Substitutions in a minibinder against an AIG2-like domain protein

The target was a gamma-glutamylcyclotransferase AIG2-like domain-containing protein from Moraxellaceae.

Target sequence: MHTPNALFVYGTLAPNRPNHHIMTPIAGGEWVSAYAFGELLPNGFGASLGYPALIPADDGQKVQGFIFTSDELADHWDRLDDFEGVGYDRVIITAYLQTGESVTAYVYALADKDIKRFRQV

Starting binder sequence: MSEEEEEVEEELREVLSEEEFKELKKRIVEHLRRVHFIGVDPSEIRILAITKDFDGRYVFKVRFIYENDEYVNYFYYYEGKISSLNPP

Backbone model:
């Protein structure tokens, strides 16, 4: 399995959003409207922080966002991981173009340790 | 610095040593430079609030000013390491 040169973005990294500057140094980037399936938690890190977080799930709801592609992403993953921090895990998902075409991409999803906490019964 | 902001940073000094407090701001500056490509002076950084995450560890709400725009990021500081908590 090849590592993707693509990132599905559902929040502040997207064009015209507050943290887009994190992505602009990555040369040759292209942004395309896209969606993925899952559960988007509006308060992924407790109510006091209010951070949205995706839990990917093939049987989940459609979550609107973008796919960012660049051959230079390989040089930036460590930096992007440090930006997102310990609350997110970078995992591989299937994302979709608006045409329905599938694209393999990374996403920053709610960290596994936090999924178990939120889902504990 | 407003009176409320001074009170938050004074409370930090009661929890952190003077050295730890200076190191916190230094690490935030270094993180902004390395991760955001933003150079700011420590005086341009204000800690607005302290809260706890689900693990009971402290998270710092931080404001900085860059090119006349205000930014707010959240930082987790533990065992000498800085991590941010930024939505993707």
């Amino acid at each position: 399995m090849h590592t993707p040169n693509a990132l599905f973005v559902y929040g502040t990294l997207a064009p015209n959003r507050p943290n887009h500057h994190i992505m602009t140094p990555i040369a040759g980037g292209e942004w395309v409207s896209a969606y993925a399936f899952g559960e988007l938690l509006p308060n992924g890190f407790g109510a006091s922080l209010g951070y949205p977080a995706l839990i990917p799930a093939d049987d989940g709801q459609k979550v609107q966002g973008f796919i960012f592609t660049s051959d230079e992403l390989a040089d930036h993953w460590d930096r992007l991981d440090d930006f997102e921090g310990v609350g997110y895990d970078r995992v591989i998902i299937t994302a979709y173009l608006q045409t329905g075409e599938s694209v393999t991409a990374y996403v920053y999803a709610l960290a596994d340790k936090d999924i178990k906490r939120f889902r504990q019964v | 610095m407003s009176e409320e902001e001074e009170e938050v940073e004074e409370e930090l000094r009661e929890v952190l040593s003077e050295e730890e407090f200076k190191e916190l701001k230094k690490r935030i500056v270094e993180h902004l430079r390395r991760v955001h490509f933003i150079g700011v002076d420590p005086s341009e950084i204000r800690i607005l609030a302290i809260t706890k995450d689900f693990d009971g560890r402290y998270v710092f709400k931080v404001r900085f000013i860059y090119e006349n725009d205000e930014y707010v990021n959240y930082f987790y500081y533990y065992e000498g390491k800085i991590s941010s908590l930024n939505p993707p």

All structures and binding effects described here were computed rather than measured, so however plausible, they remain predictions.

The first variant changed S to A at position 84, in the binder's fourth strand, and scored far above the starting design. The serine had hydrogen-bonded to the backbone of target F83, whereas the alanine only brushed the target stretch from D82 to V86. Meanwhile, binder N86 gained a backbone hydrogen bond with target E84 and binder Y71 settled against target H21, although binder D55 lost its salt bridge to target K113 and binder P87 left target P52. A small nonpolar side chain may have let the neighbouring backbone fit the target more closely. This variant became the parent, the design on which further substitutions were made.

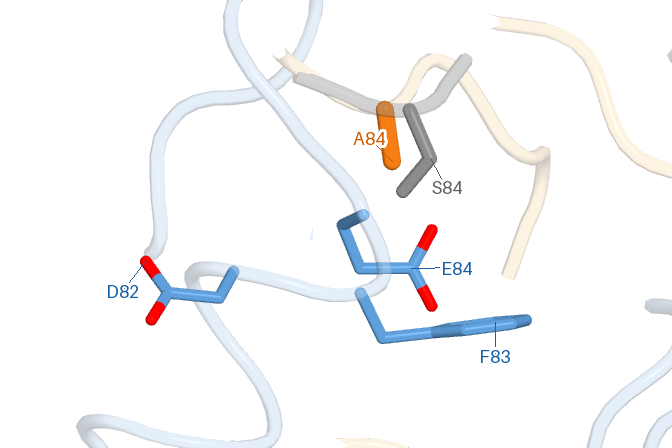
S to A at position 84 beside target D82, F83 and E84, with the old side chain in gray, the new one in orange and target residues in blue. Dashes in these pictures mark polar contacts in a single prediction; the text follows the consensus of the predictions, so the two can differ.

N to W at position 73, in the third strand, was predicted to bind far worse than the parent. The asparagine had lightly touched target N19 and F83, and with tryptophan the binder could not be placed reliably. There were thus no new contacts to interpret, but the bulky indole ring probably lacked room.

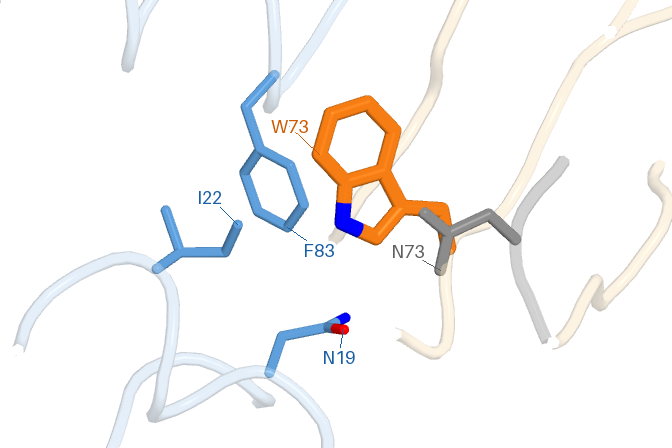
N to W at position 73, with target N19, I22 and F83.

With F to G at position 54, at the end of the first strand, the design outperformed the parent in silico. The phenylalanine had rested against target G46 and R117, while the glycine made no lasting contact. The salt bridge to target R117 passed from binder D55 to D53, binder N73 gained a hydrogen bond to target N19, and binder S83 met target V86. Glycine tolerates backbone angles that other residues resist, so it may have let this turn settle differently. The substitution was kept in the parent.

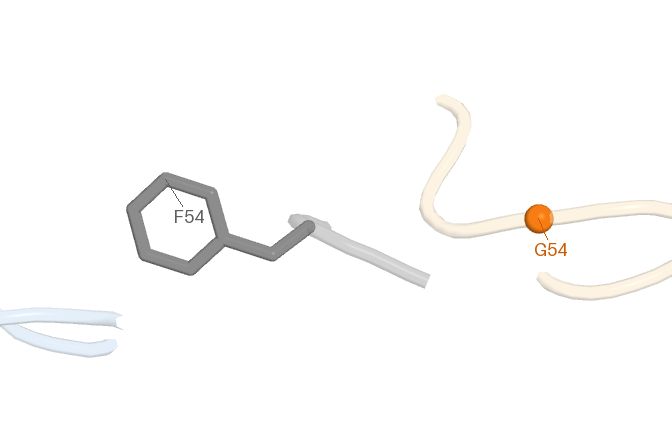
F to G at position 54, with the old binder laid onto the new pose and no target residue near enough to draw.

Changing K to I at position 61, in the second strand, gave a variant far inferior by the score. Neither side chain held a contact with the target. However, the links from binder D53 to target R117 and from binder N73 to target N19 disappeared. Binder P87 gained contact with target T12, but binder D55 came close to target D114, pairing two negative charges. The lysine may have helped indirectly, by maintaining the binder's shape or charge balance.

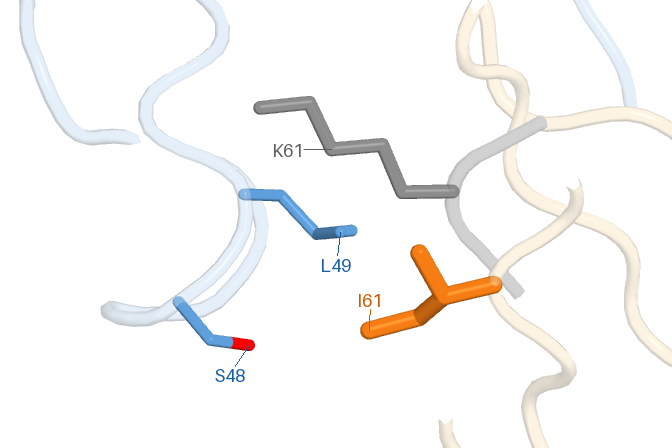
K to I at position 61, with target S48 and L49.

V to A at position 59, on the same strand, also scored far below the parent. Neither residue engaged the target consistently, and the contacts offered no explanation. Valine favors strands more than alanine does, so the sheet may have lost some support.

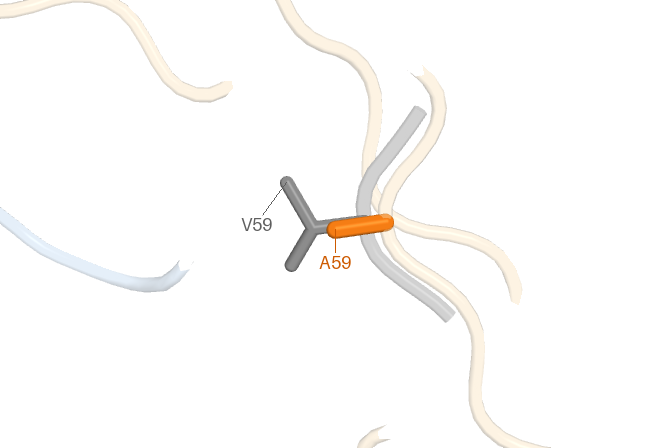
V to A at position 59, with no target residue near enough to draw.

The variant with Y to H at position 74, in the third strand, underperformed in silico. Histidine lay against target L49, as tyrosine had. Elsewhere, binder P87 reached target T12, but the hydrogen bonds from binder N73 to target N19 and between the backbones of binder A84 and target V86 were lost. A smaller, more polar ring was probably a poorer partner for leucine.

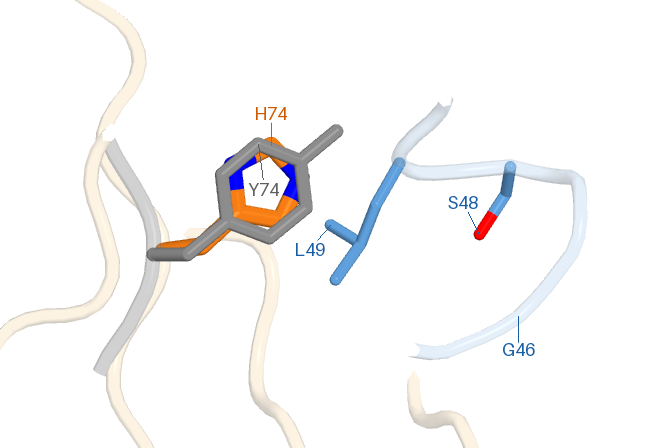
Y to H at position 74, with target G46, S48 and L49.

For K to S at position 61, the prediction was much worse binding. Serine, like lysine, made no sustained target contact. Binder N73 and A84 lost their hydrogen bonds to target N19 and V86, respectively, while binder P87 again met target T12. Since both a hydrophobic and a small polar replacement had fared badly, lysine's length or positive charge seemed to matter.

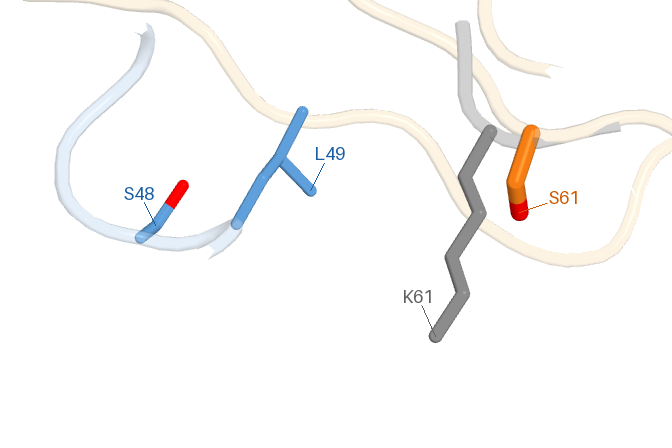
K to S at position 61, with target S48 and L49.

D to R at position 69, at the start of the third strand, scored above the parent. The aspartate had stayed clear of the target, and the longer arginine just grazed target P18. So faint a contact hardly explained the gain. Reversing the charge may have suited a target site containing acidic residues, though no new salt bridge appeared. R69 was carried forward with A84 and G54.

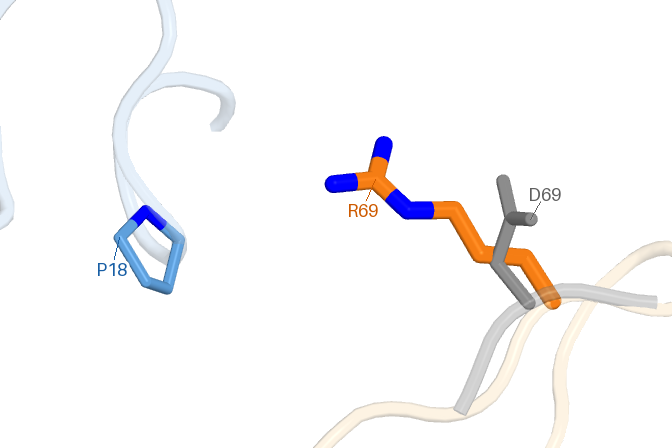
D to R at position 69, with target P18.

Substituting H to E at position 36, in the second helix, left the design far inferior by the score. The histidine had hydrogen-bonded to target H21 while nestling against H21, I22 and F83. With glutamate, the prediction gave no dependable arrangement of the complex. Histidine offers both a flat ring and hydrogen bonding, whereas glutamate would probably have pushed a negative charge into a largely nonpolar patch.

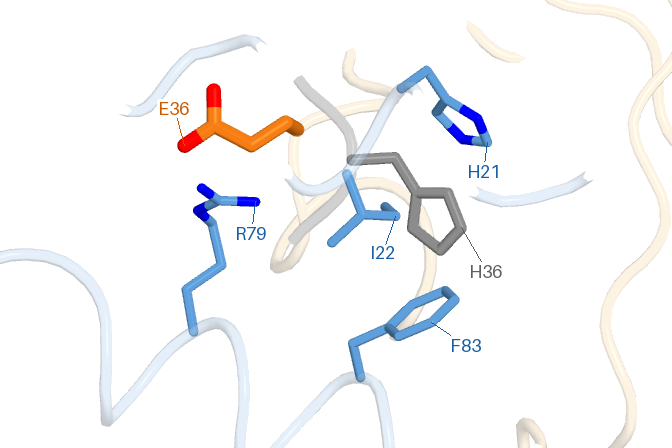
H to E at position 36, with target H21, I22, R79 and F83.

F to V at position 60, in the second strand, underperformed heavily in silico. Neither residue had a persistent target contact, yet binder H36 no longer leaned on target H21, binder N73 lost target N19, and the salt bridge to target R117 reverted from binder D53 to D55. Binder P87 gained contact with target T12. Such scattered changes suggested that the phenylalanine supported the binder's core, where valine would leave a cavity.

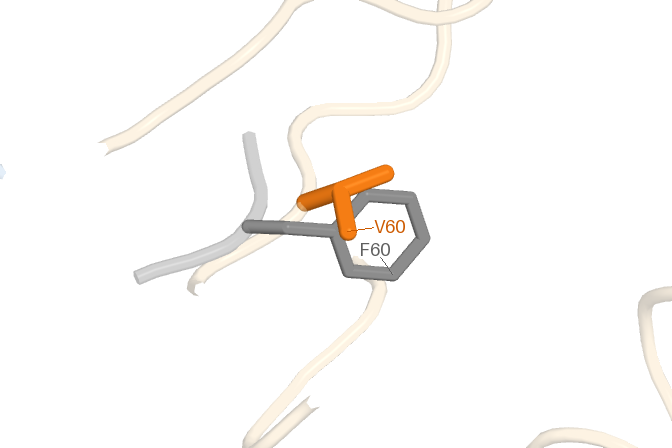
F to V at position 60, with no target residue near enough to draw.

Y to H at position 74 was tried again, now on the parent carrying R69, and was predicted to bind worse. This time the histidine kept the contact with target L49 and also touched and hydrogen-bonded to target Y51. The added bond evidently did not make up for losing tyrosine's broader ring, perhaps because polar groups must give up water to form such bonds.

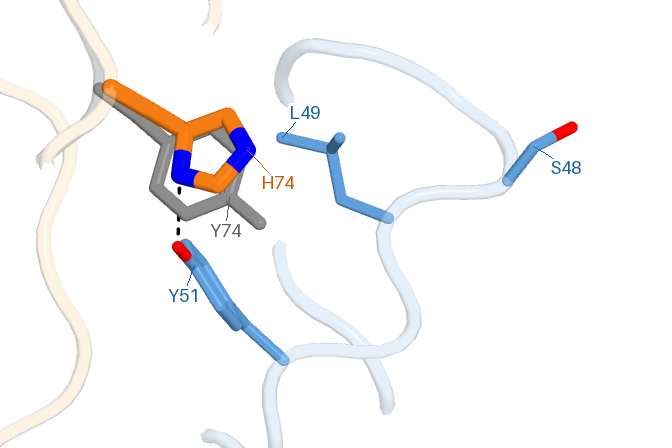
Y to H at position 74, with target S48, L49 and Y51.

Repeating K to I at position 61 on this parent put the variant far below it by the score. The position still had no regular contact with the target. Binder Y74 and P87 gained contacts with target Y51 and T12, but binder V35 drew away from target D82, binder H36 stopped resting on target H21, and binder D53 lost target R117. An indirect role for the lysine remained the likeliest reading.

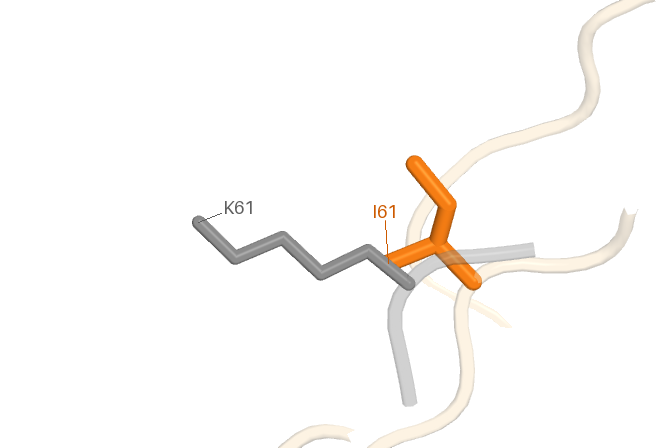
K to I at position 61, with no target residue near enough to draw.

The parent was superior by the score to the variant with D to E at position 53, in the first strand. Aspartate had both touched target F45 and formed a salt bridge with target R117, and glutamate kept only the salt bridge. The charge was unchanged, so the extra methylene probably spoiled the fit.

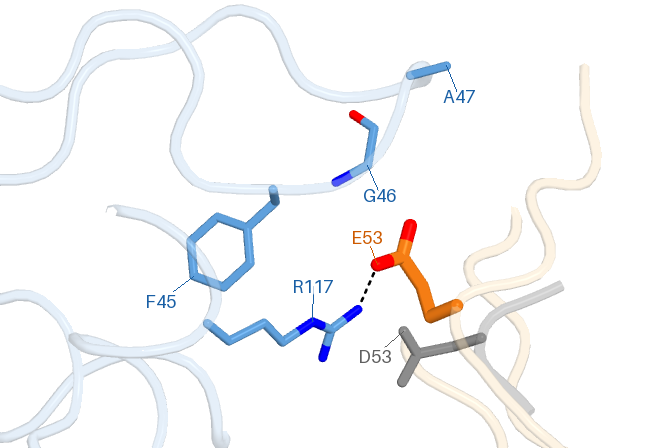
D to E at position 53, with target F45, G46, A47 and R117.

T to Y at position 51 of the binder, also in the first strand, scored below the parent. The threonine had made no lasting target contact, while the tyrosine reached target S48. The new contact did not explain the decline. Possibly a large ring gained little from meeting a small polar residue, while the strand lost a branched side chain well suited to it.

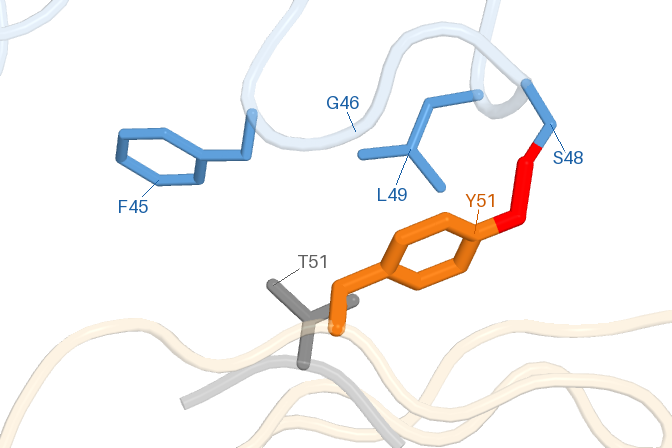
T to Y at binder position 51, with target F45, G46, S48 and L49.

In the binder's C-terminal loop, N to Y at position 86 was predicted to bind far worse. The asparagine had lain against target F83, hydrogen-bonded to its backbone, and shared a backbone hydrogen bond with target E84. The tyrosine variant yielded no trustworthy binding geometry. Its ring was probably too large for a spot where the two backbones ran so close.

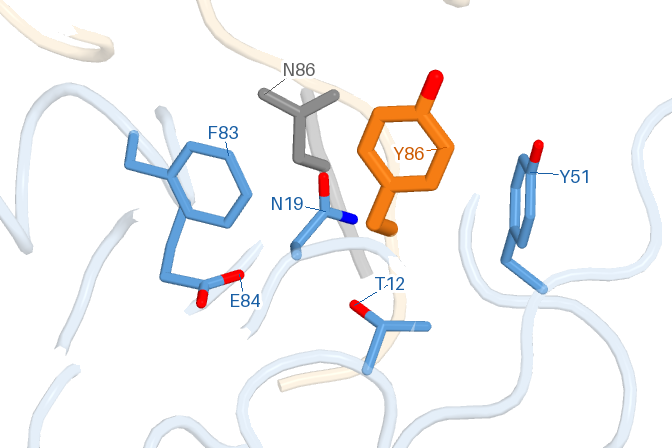
N to Y at position 86, with target T12, N19, Y51, F83 and E84.

A variant with Y to Q at position 74 was inferior by the score. Glutamine still touched target L49, just as tyrosine and histidine had. Since both replacements were smaller and more polar, the size and character of the surface offered to that leucine seemed to count for more than simply reaching it.

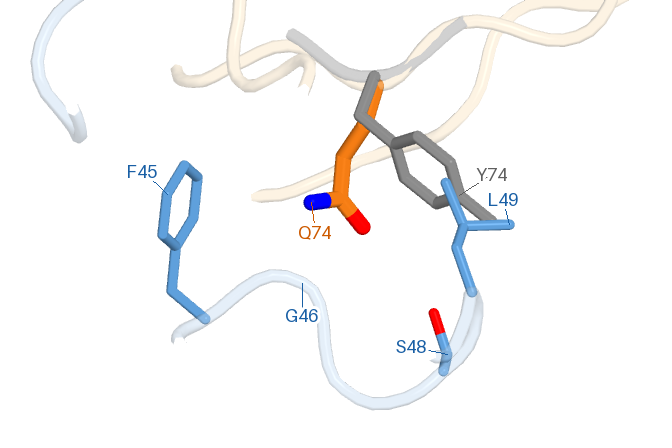
Y to Q at position 74, with target F45, G46, S48 and L49.

N to S at position 86 underperformed the parent in silico. Serine preserved the asparagine's interactions with target F83 and E84, and binder P87 gained target T12. Farther away, binder V35 lost contact with target D82, and binder H36 and Y71 stopped pressing on target H21. The shorter side chain may have shifted how the binder sat. Asparagine appeared to be the right size, with serine tolerated better than tyrosine.

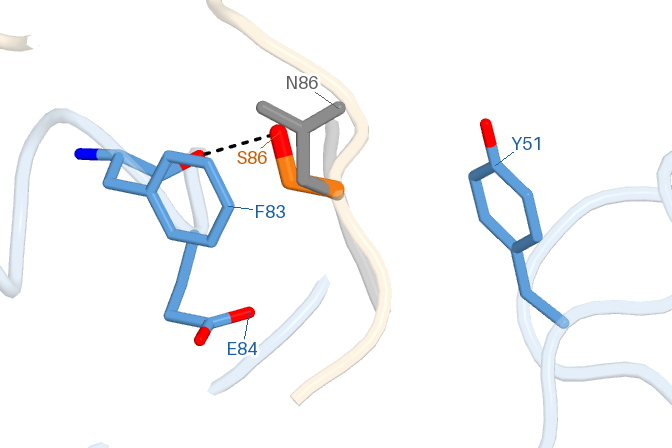
N to S at position 86, with target Y51, F83 and E84.

With Y to I at position 76, in the third strand, predicted binding was worse. The tyrosine had covered target F45 and V86, whereas isoleucine only skimmed V86. Binder S83 also lost its hydrogen bond to the backbone of target V86, and new contacts from binder D55 to target R117 and binder Y74 to target Y51 did not compensate. Isoleucine was hydrophobic but apparently too short to span the patch.

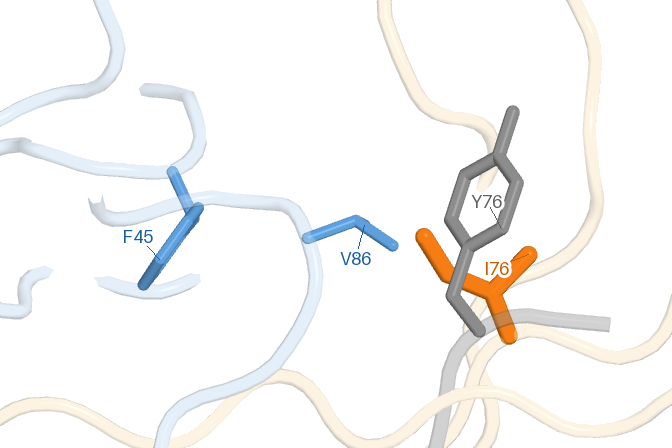
Y to I at position 76, with target F45 and V86.

L to V at position 85, in the C-terminal loop, scored far below the parent. Leucine had rested on target F45, and valine touched both F45 and Y51. Binder Y74 and P87 gained target Y51 and T12, but binder V35 lost target D82, and binder D55 replaced D53 at target R117. The shorter valine, which branches next to the backbone, may have pulled the loop out of its preferred position despite the added contacts.

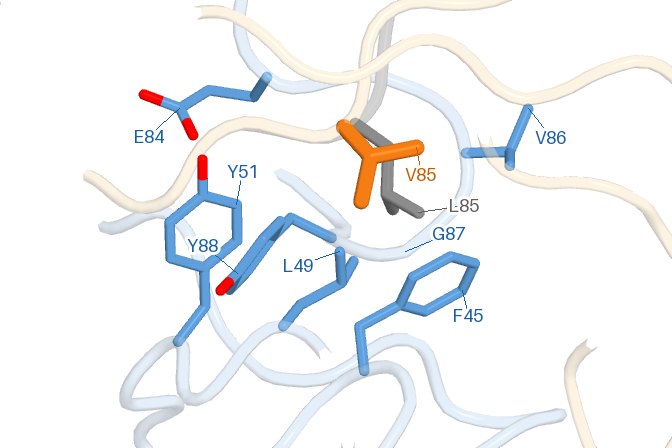
L to V at position 85, with target F45, L49, Y51, E84, V86, G87 and Y88.

The best design overall combined S to A at position 84, F to G at position 54 and D to R at position 69. It scored far above the starting design, and its interface was predicted with confidence.

Final binder sequence: MSEEEEEVEEELREVLSEEEFKELKKRIVEHLRRVHFIGVDPSEIRILAITKDGDGRYVFKVRFIYENREYVNYFYYYEGKISALNPP

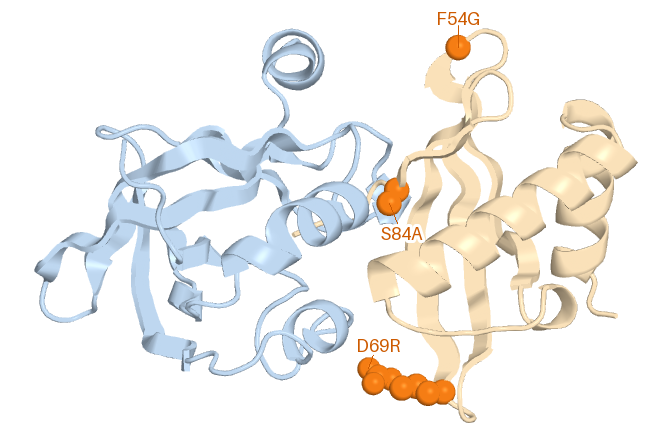
The final complex, with the target in pale blue, the binder in pale orange and the side chains that differ from the start as orange spheres.

Against this target, the predictions favored a binder whose C-terminal segment lay close along target F83 to V86, with a small alanine at 84, leucine at 85 against target F45, and a compact, hydrogen-bonding asparagine at 86. Binder P87 and P88 continued this interface, making backbone hydrogen bonds with target T12 and L13. In the second helix, binder H36 supplied a ring for target H21, I22 and F83, flanked by R34 pairing with target D82 and by V35 and F37 against target R79. Those flanking residues and the prolines were never varied, so their roles rested on modelled contacts alone.

On the sheet, the predictions favored tyrosines at binder positions 74 and 76 over target L49, F45 and V86, asparagine at 73 for target N19, and a short acid at 53 for target R117. Glycine at 54 and arginine at 69 helped with little direct contact. They disfavored bulky rings at 51, 73 and 86, an acid at 36, and the tested replacements of binder V59, F60 and K61, which probably supported the interface indirectly.